The target is a DUF2917 domain-containing protein from Micrococcaceae, possibly a single domain of it, with this sequence: MFTRQIHPGSARKPARPEPVPNWCTLSKADQIEIQQQGKTIATGRVDILALDGSMLWIHRDTGNGRALFLRSDGVTVYRRPKTGATT

The site is a largely hydrophobic patch of strands and adjoining loops. The binder is a nanobody (VHH) of 118 residues that starts as: EVQLVESGGGLVQPGGSLRLSCTASGMTSSNYAMGWYRQAPGNQRELAATIYDSSSIYYADSVKGRFTISRDKNTVYLQMNSLKPEDTAVYYCHLEDIRNGIIEIEYWGQGTQVTVSS

Predicted structure:
């Protein structure tokens, strides 16, 4: 028995979840938003991370290459809901 | 087993240029990033630049626009232009071995001294 009930609007939350405090808890392909000083500076998906949570490489949503973020740079990471409509 | 051998440091006048290179040997995979950290006496070691591939590059703000990192397989280069006295430091080659999306092992070179002084 499989469920075909799809709730496209009910599972999405427009508000950001709480900041990710330890980056090593992220999973490959998690959709994330990077903020610095309260401003979004990047969005993308997790590709490579350090086990000590000190750095993170992401694929940018713009589709070209990877960007590196250091925890020591004072950025905050938020998980974003993964959607099939987002590229 | 894995070794990083740096070269290219030295003494240069302000405004001058140097090019560092670092060759990794003993790697069993090709999935790694390479870069350069630097440490001046009495300061914290800081990441200056790192490269995974030609589209995946990082520069610290302090070197952006003056330093250019590039890579050819297991050799990484750092072209340092418009050098300033505050660029004086030991520069360490750094390699991040990536397995299943995780930086699992980091390797360090012996360091090469860069001195910018008249």

Every structure and outcome here is predicted, and none rests on a binding measurement. Numbering runs sequentially along each chain and follows no antibody scheme. At the outset, the binder's CDR2 covers target W57, R66, L68 and L70, while CDR3 runs alongside target I48 to L51.

Round 1 makes two CDR3 substitutions, I103M and I105A, and the result is a better predicted binder. M103 does what the isoleucine did, resting against target I48, L49, A50 and M55 and sharing a backbone hydrogen bond with L49. Position 105 has no lasting contact in either form, and binder I102 loses its contact with target L49. Flexible methionine may settle more easily into this hydrophobic patch, but the contacts do not explain the gain, and neither substitution is tested alone. Both enter the parent sequence, the best design so far and the base for further changes.

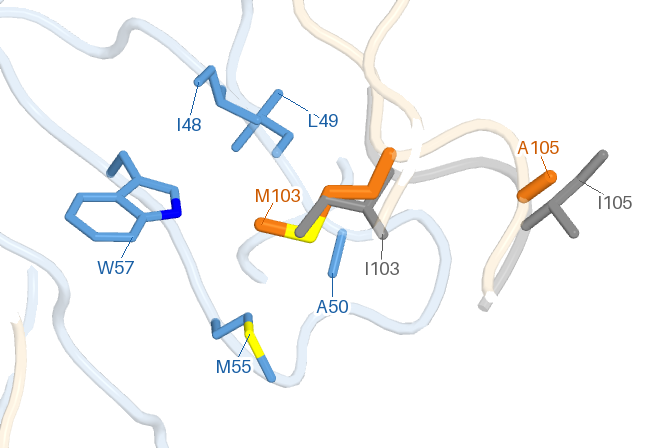
I103M and I105A near target I48, L49, A50 and M55, with old side chains in gray, new ones in orange and target residues in blue. These views use one predicted model apiece and draw its polar contacts as dashes; the text counts only contacts that most of the models share.

Round 2 combines E96T, I98V and M103I in CDR3, giving a comparable predicted binder. Position 96 stays clear of the target, V98 keeps the contact with target I48, and I103 covers the same patch as methionine. Binder I102 touches target L49 again. Either hydrophobic residue appears workable at 103, and the parent sequence is unchanged.

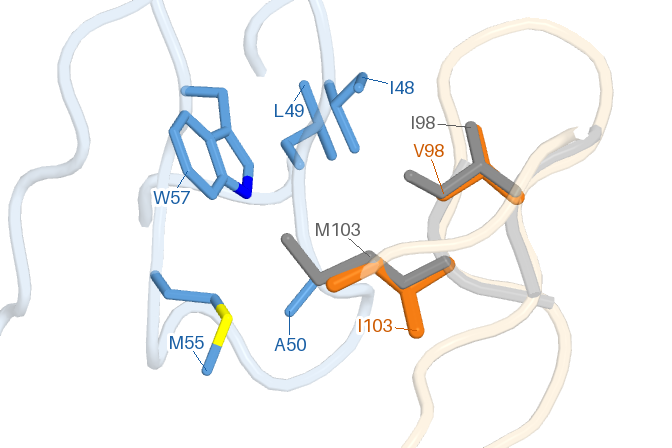
M103I and I98V beside target I48, L49, A50 and M55.

In round 3, the CDR2 substitutions S56V and Y58F produce a much poorer predicted binder. In the parent sequence, S56 touches target W57 and R66 and hydrogen-bonds to the R66 backbone, while Y58 lies on target L68 and L70 and hydrogen-bonds to D73. The variant cannot be placed reliably on the target. Each substitution removes a hydroxyl, so either loss could matter, as could the branching of valine.

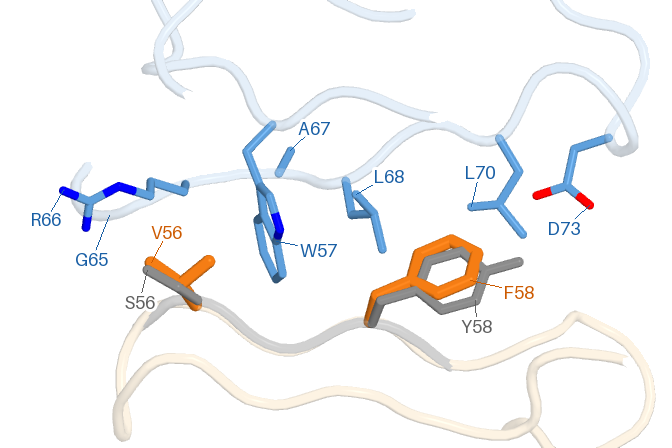
Y58F and S56V overlaid on the parent's pose, with target W57, R66, L68, L70 and D73.

Round 4 tries T50I and Y58V in CDR2 with G101D in CDR3, and this is a far poorer predicted binder. The original residues serve separate parts of the site: T50 meets target W57, Y58 spans target L68, L70 and D73, and G101 pairs its backbone with that of target L49. No dependable complex emerges. Valine lacks the reach of tyrosine, a plausible cost, but the three effects cannot be separated.

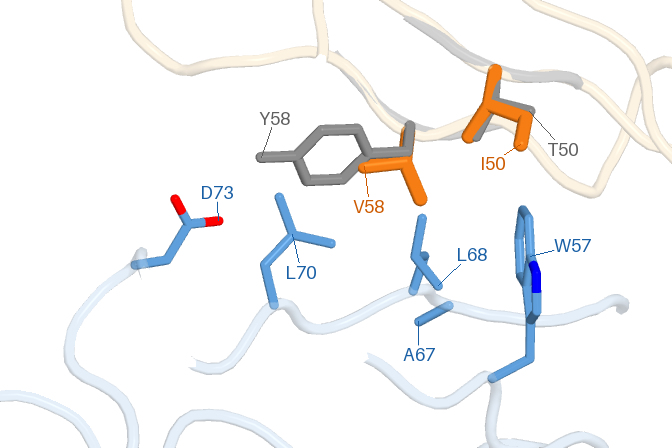
Y58V and T50I superimposed on the parent's pose, near target W57, L68, L70 and D73.

Round 5 changes only I98L in CDR3 and yields a much poorer predicted binder. I98 leans on target I48, whereas the leucine variant has no clear binding position. Since valine kept that contact in round 2, the position may favor a side chain that branches next to the backbone, as isoleucine and valine do.

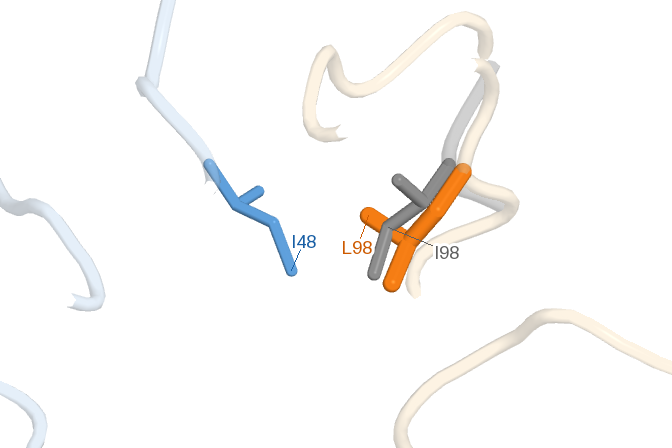
I98L laid over the parent's pose, next to target I48.

With T50W and I57F in CDR2, the round 6 variant is a far poorer predicted binder. Binder T50 sits against target W57, and binder I57 only grazes target W57 and R66. The new arrangement is too uncertain to read. A tryptophan in the space of a threonine could crowd the target's own tryptophan, although the phenylalanine may contribute.

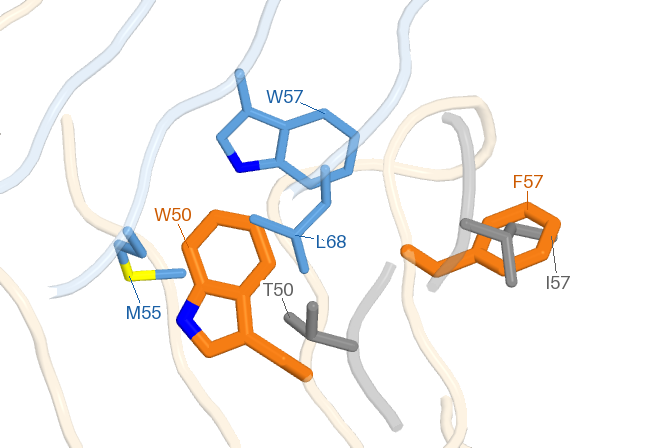
T50W and I57F with target M55, W57 and L68.

Round 7 pairs D53N with S56A in CDR2 and gives a much poorer predicted binder. Both original residues engage target R66, D53 through a salt bridge and S56 through a hydrogen bond to its backbone. Asparagine lacks the charge and alanine the hydroxyl. A weaker hold on this arginine may be why no convincing complex forms, though the share of each substitution is unknown.

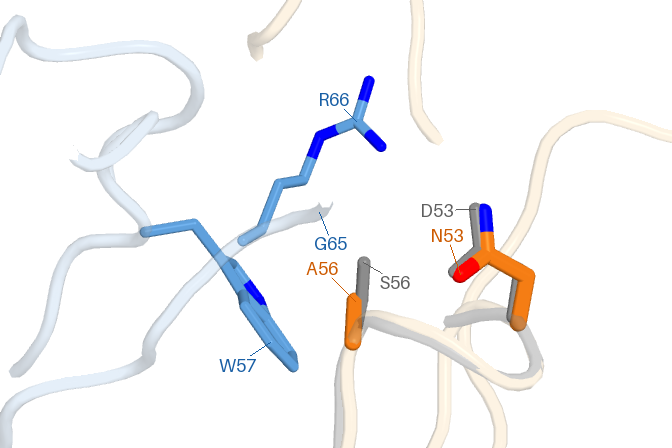
S56A and D53N overlaid on the parent's pose, beside target W57, G65 and R66.

Round 8 introduces E96K in CDR3, making a far poorer predicted binder. E96 has no persistent contact with the target and the variant has no trustworthy placement, so contacts offer no explanation. Threonine was tolerated here in round 2, which suggests that gaining a long, positive side chain matters more than losing the acid.

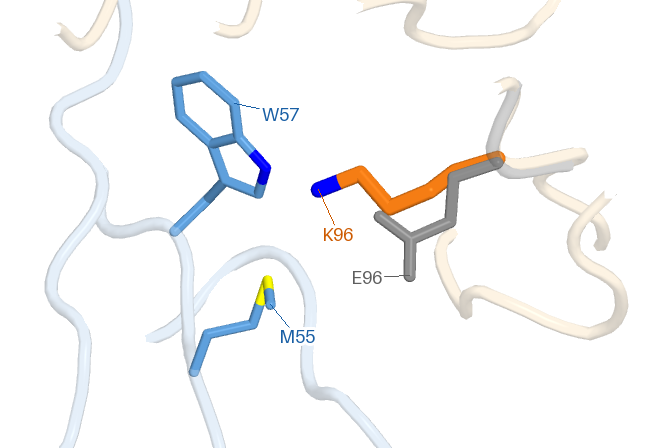
E96K superimposed on the parent's pose, with target M55 and W57.

In round 9, G101I in CDR3 leaves the design a much poorer predicted binder. G101 makes a main-chain hydrogen bond with target L49, and with isoleucine the binder finds no settled position. Where two backbones approach so closely, a bulky, branched side chain may not fit, or may distort the loop.

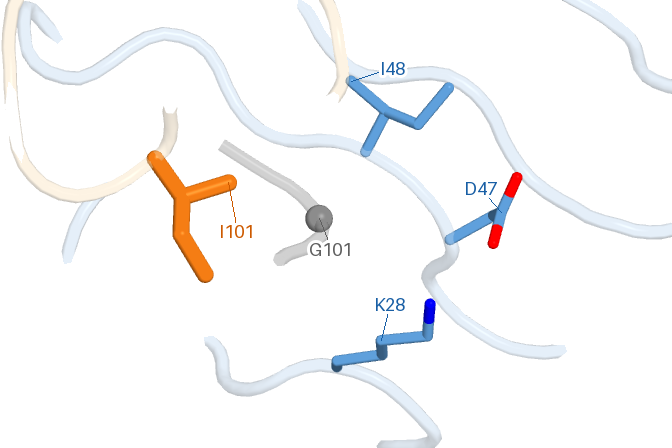
G101I laid over the parent's pose, near target K28, D47 and I48.

Round 10 joins Y52Q in CDR2 to G101W in CDR3, and the outcome is a far poorer predicted binder. Y52 lies against target I48, W57 and R66, and glutamine replaces its ring with a polar amide. Tryptophan adds great bulk where G101 meets the backbone of target L49. Either could be responsible, and the modelled complex is too doubtful to tell.

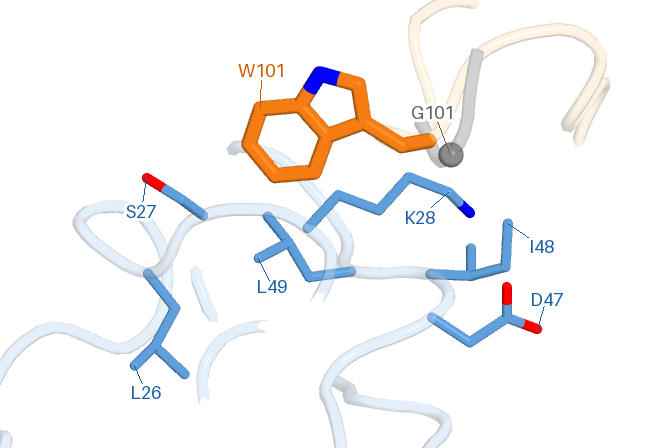
G101W among target K28, D47, I48 and L49.

Round 11 tests S56T in CDR2 with M103I in CDR3, producing a much poorer predicted binder. No reliable contacts can be assigned to it. Isoleucine at 103 has already fitted the patch around target I48 and M55, at the start and in round 2. Suspicion therefore falls on S56T, next to target W57 and R66, although this round does not isolate it.

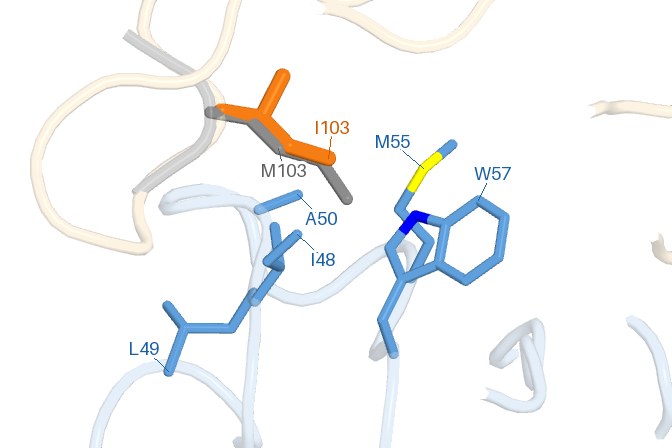
M103I with target I48, L49, A50 and M55.

Round 12 makes the single CDR2 substitution Y52I, and the variant is a better predicted binder. Isoleucine keeps the contacts with target W57 and R66 but no longer reaches I48, and binder S56 loses its hydrogen bond to the backbone of target R66. These losses do not account for the gain, though a compact hydrophobic side chain may fit beside W57 more comfortably than a ring. Y52I joins I103M and I105A in the parent sequence.

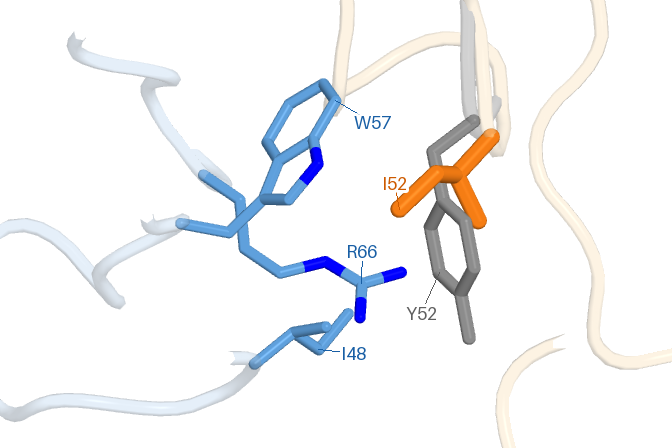
Y52I beside target I48, W57 and R66.

In round 13, Y58H in CDR2 gives a poorer predicted binder. Histidine still touches target L68 but gives up both the contact with L70 and the hydrogen bond to D73. Its smaller, more polar ring seems unable to cover the two leucines and reach the acid beyond them, so Y58 stays.

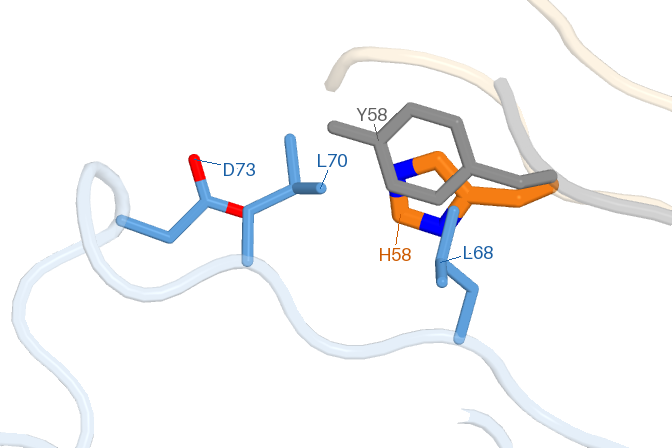
Y58H with target L68, L70 and D73.

Round 14 brings together I52Y and S56T in CDR2 and E106R in CDR3, for a far poorer predicted binder. In the parent sequence, I52 and S56 both touch target W57 and R66, S56 also hydrogen-bonds to R66, and E106 has no stable partner on the target. The variant's placement is unresolved. It undoes the favorable change of round 12 and repeats S56T, so little can be concluded about E106R.

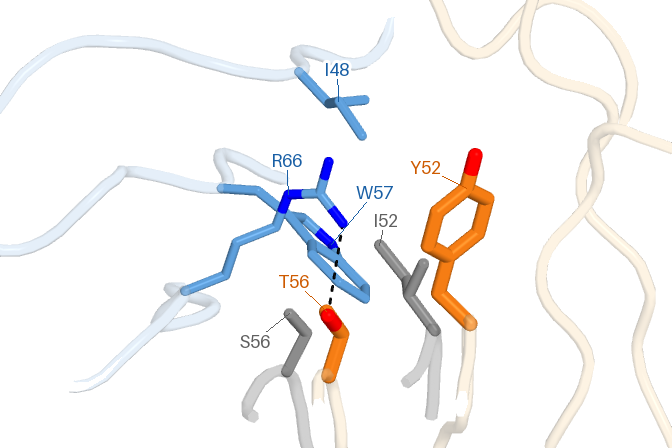
I52Y and S56T near target I48, W57 and R66.

Round 15 takes S56T alone, and the result is a much poorer predicted binder. Threonine retains a hydroxyl like the one serine offers to target R66, yet no credible complex is found. The added methyl group probably lacks room beside target W57 and R66, or turns the hydroxyl away. This substitution could be enough to explain rounds 11 and 14.

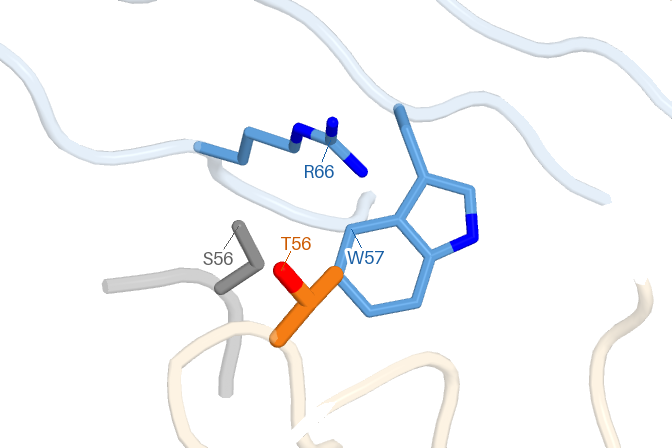
S56T next to target W57 and R66.

Round 16 combines S30D and A33Y in CDR1 with S55D in CDR2, making a better predicted binder. Position 30 remains off the interface, while Y33 reaches target W57, which alanine did not. At 55, a backbone pairing with target R66 gives way to a backbone hydrogen bond to target R60 and a contact with N64. Binder S56 leaves target W57 and shifts its hydrogen bond back to the R66 backbone. Added aromatic packing and an acid near the target's arginines are both plausible benefits, but neither is isolated. All three substitutions pass into the parent sequence.

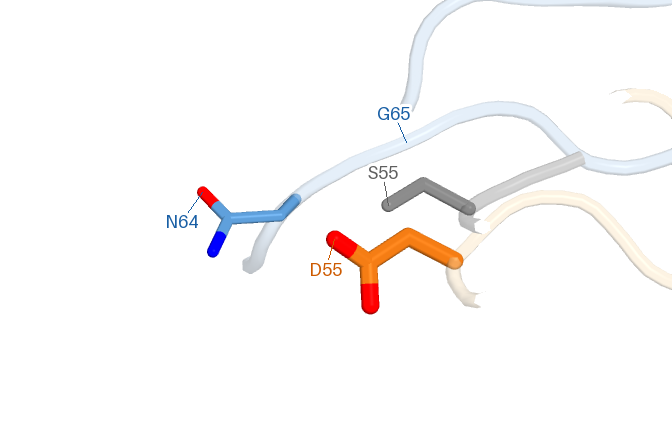
S55D with target N64 and G65.

In round 17, E96Q and G101S in CDR3 yield a better predicted binder. Q96, like the glutamate, makes no sustained contact. S101 preserves the backbone pairing with target L49, and adds a contact with target K28 and a hydrogen bond to the backbone of target D47. Serine may be small enough to fit where isoleucine seemingly could not, while offering a useful hydroxyl, though E96Q may share the credit. Both are kept.

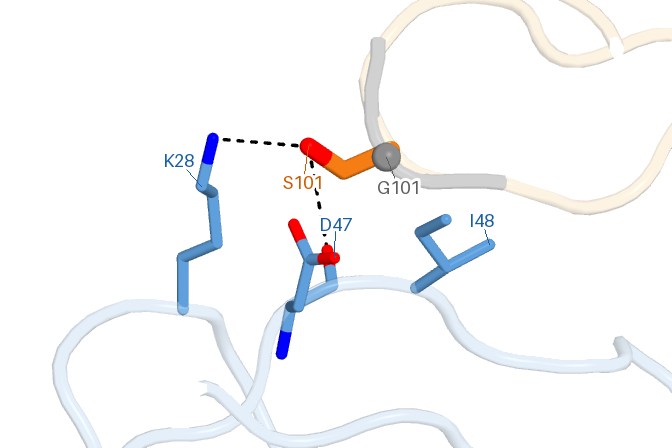
G101S beside target K28, D47 and I48.

The round 17 design is the best overall and a far better predicted binder than the start. It carries S30D, A33Y, Y52I, S55D, E96Q, G101S, I103M and I105A: EVQLVESGGGLVQPGGSLRLSCTASGMTSDNYYMGWYRQAPGNQRELAATIIDSDSIYYADSVKGRFTISRDKNTVYLQMNSLKPEDTAVYYCHLQDIRNSIMEAEYWGQGTQVTVSS

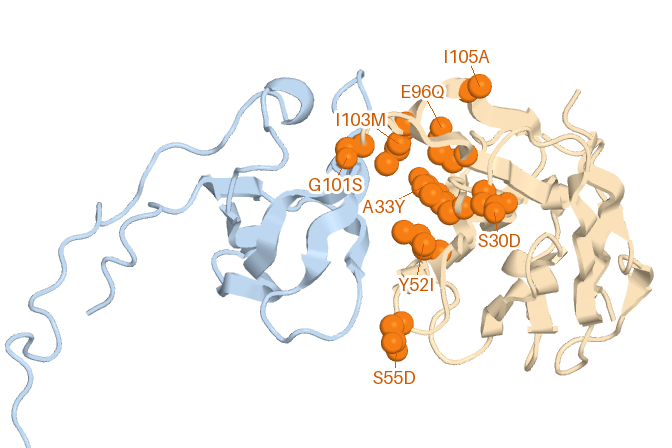
The whole final complex, with the target in pale blue, the binder in pale orange and side chains that differ from the start as orange spheres.

The predictions favor a binder that covers this target's hydrophobic strands and places small polar groups at their edges. Around target W57, that means compact T50 and I52, with aromatic Y33 alongside. Binder position 56 favors serine, which bonds to the backbone of target R66, while nearby D55 engages target R60. Position 58 favors tyrosine, whose ring covers target L68 and L70 and whose hydroxyl reaches D73, with the binder's framework L47 also resting on L70. In CDR3, the preferred pattern is a β-branched residue at 98 against target I48, serine or glycine at 101, I102 against target L51, and methionine or isoleucine at 103. The backbones of 101 and 103 both pair with target L49.

The predictions argue against threonine at 56, histidine at 58, lysine at 96, leucine at 98 and isoleucine at 101, each unfavorable alone. Larger residues at 50 and loss of the acid at 53 are suspect too, but appear only in combinations. Even changes as conservative as S56T and I98L carry a large predicted cost, so side-chain shape seems to matter here as much as chemical class.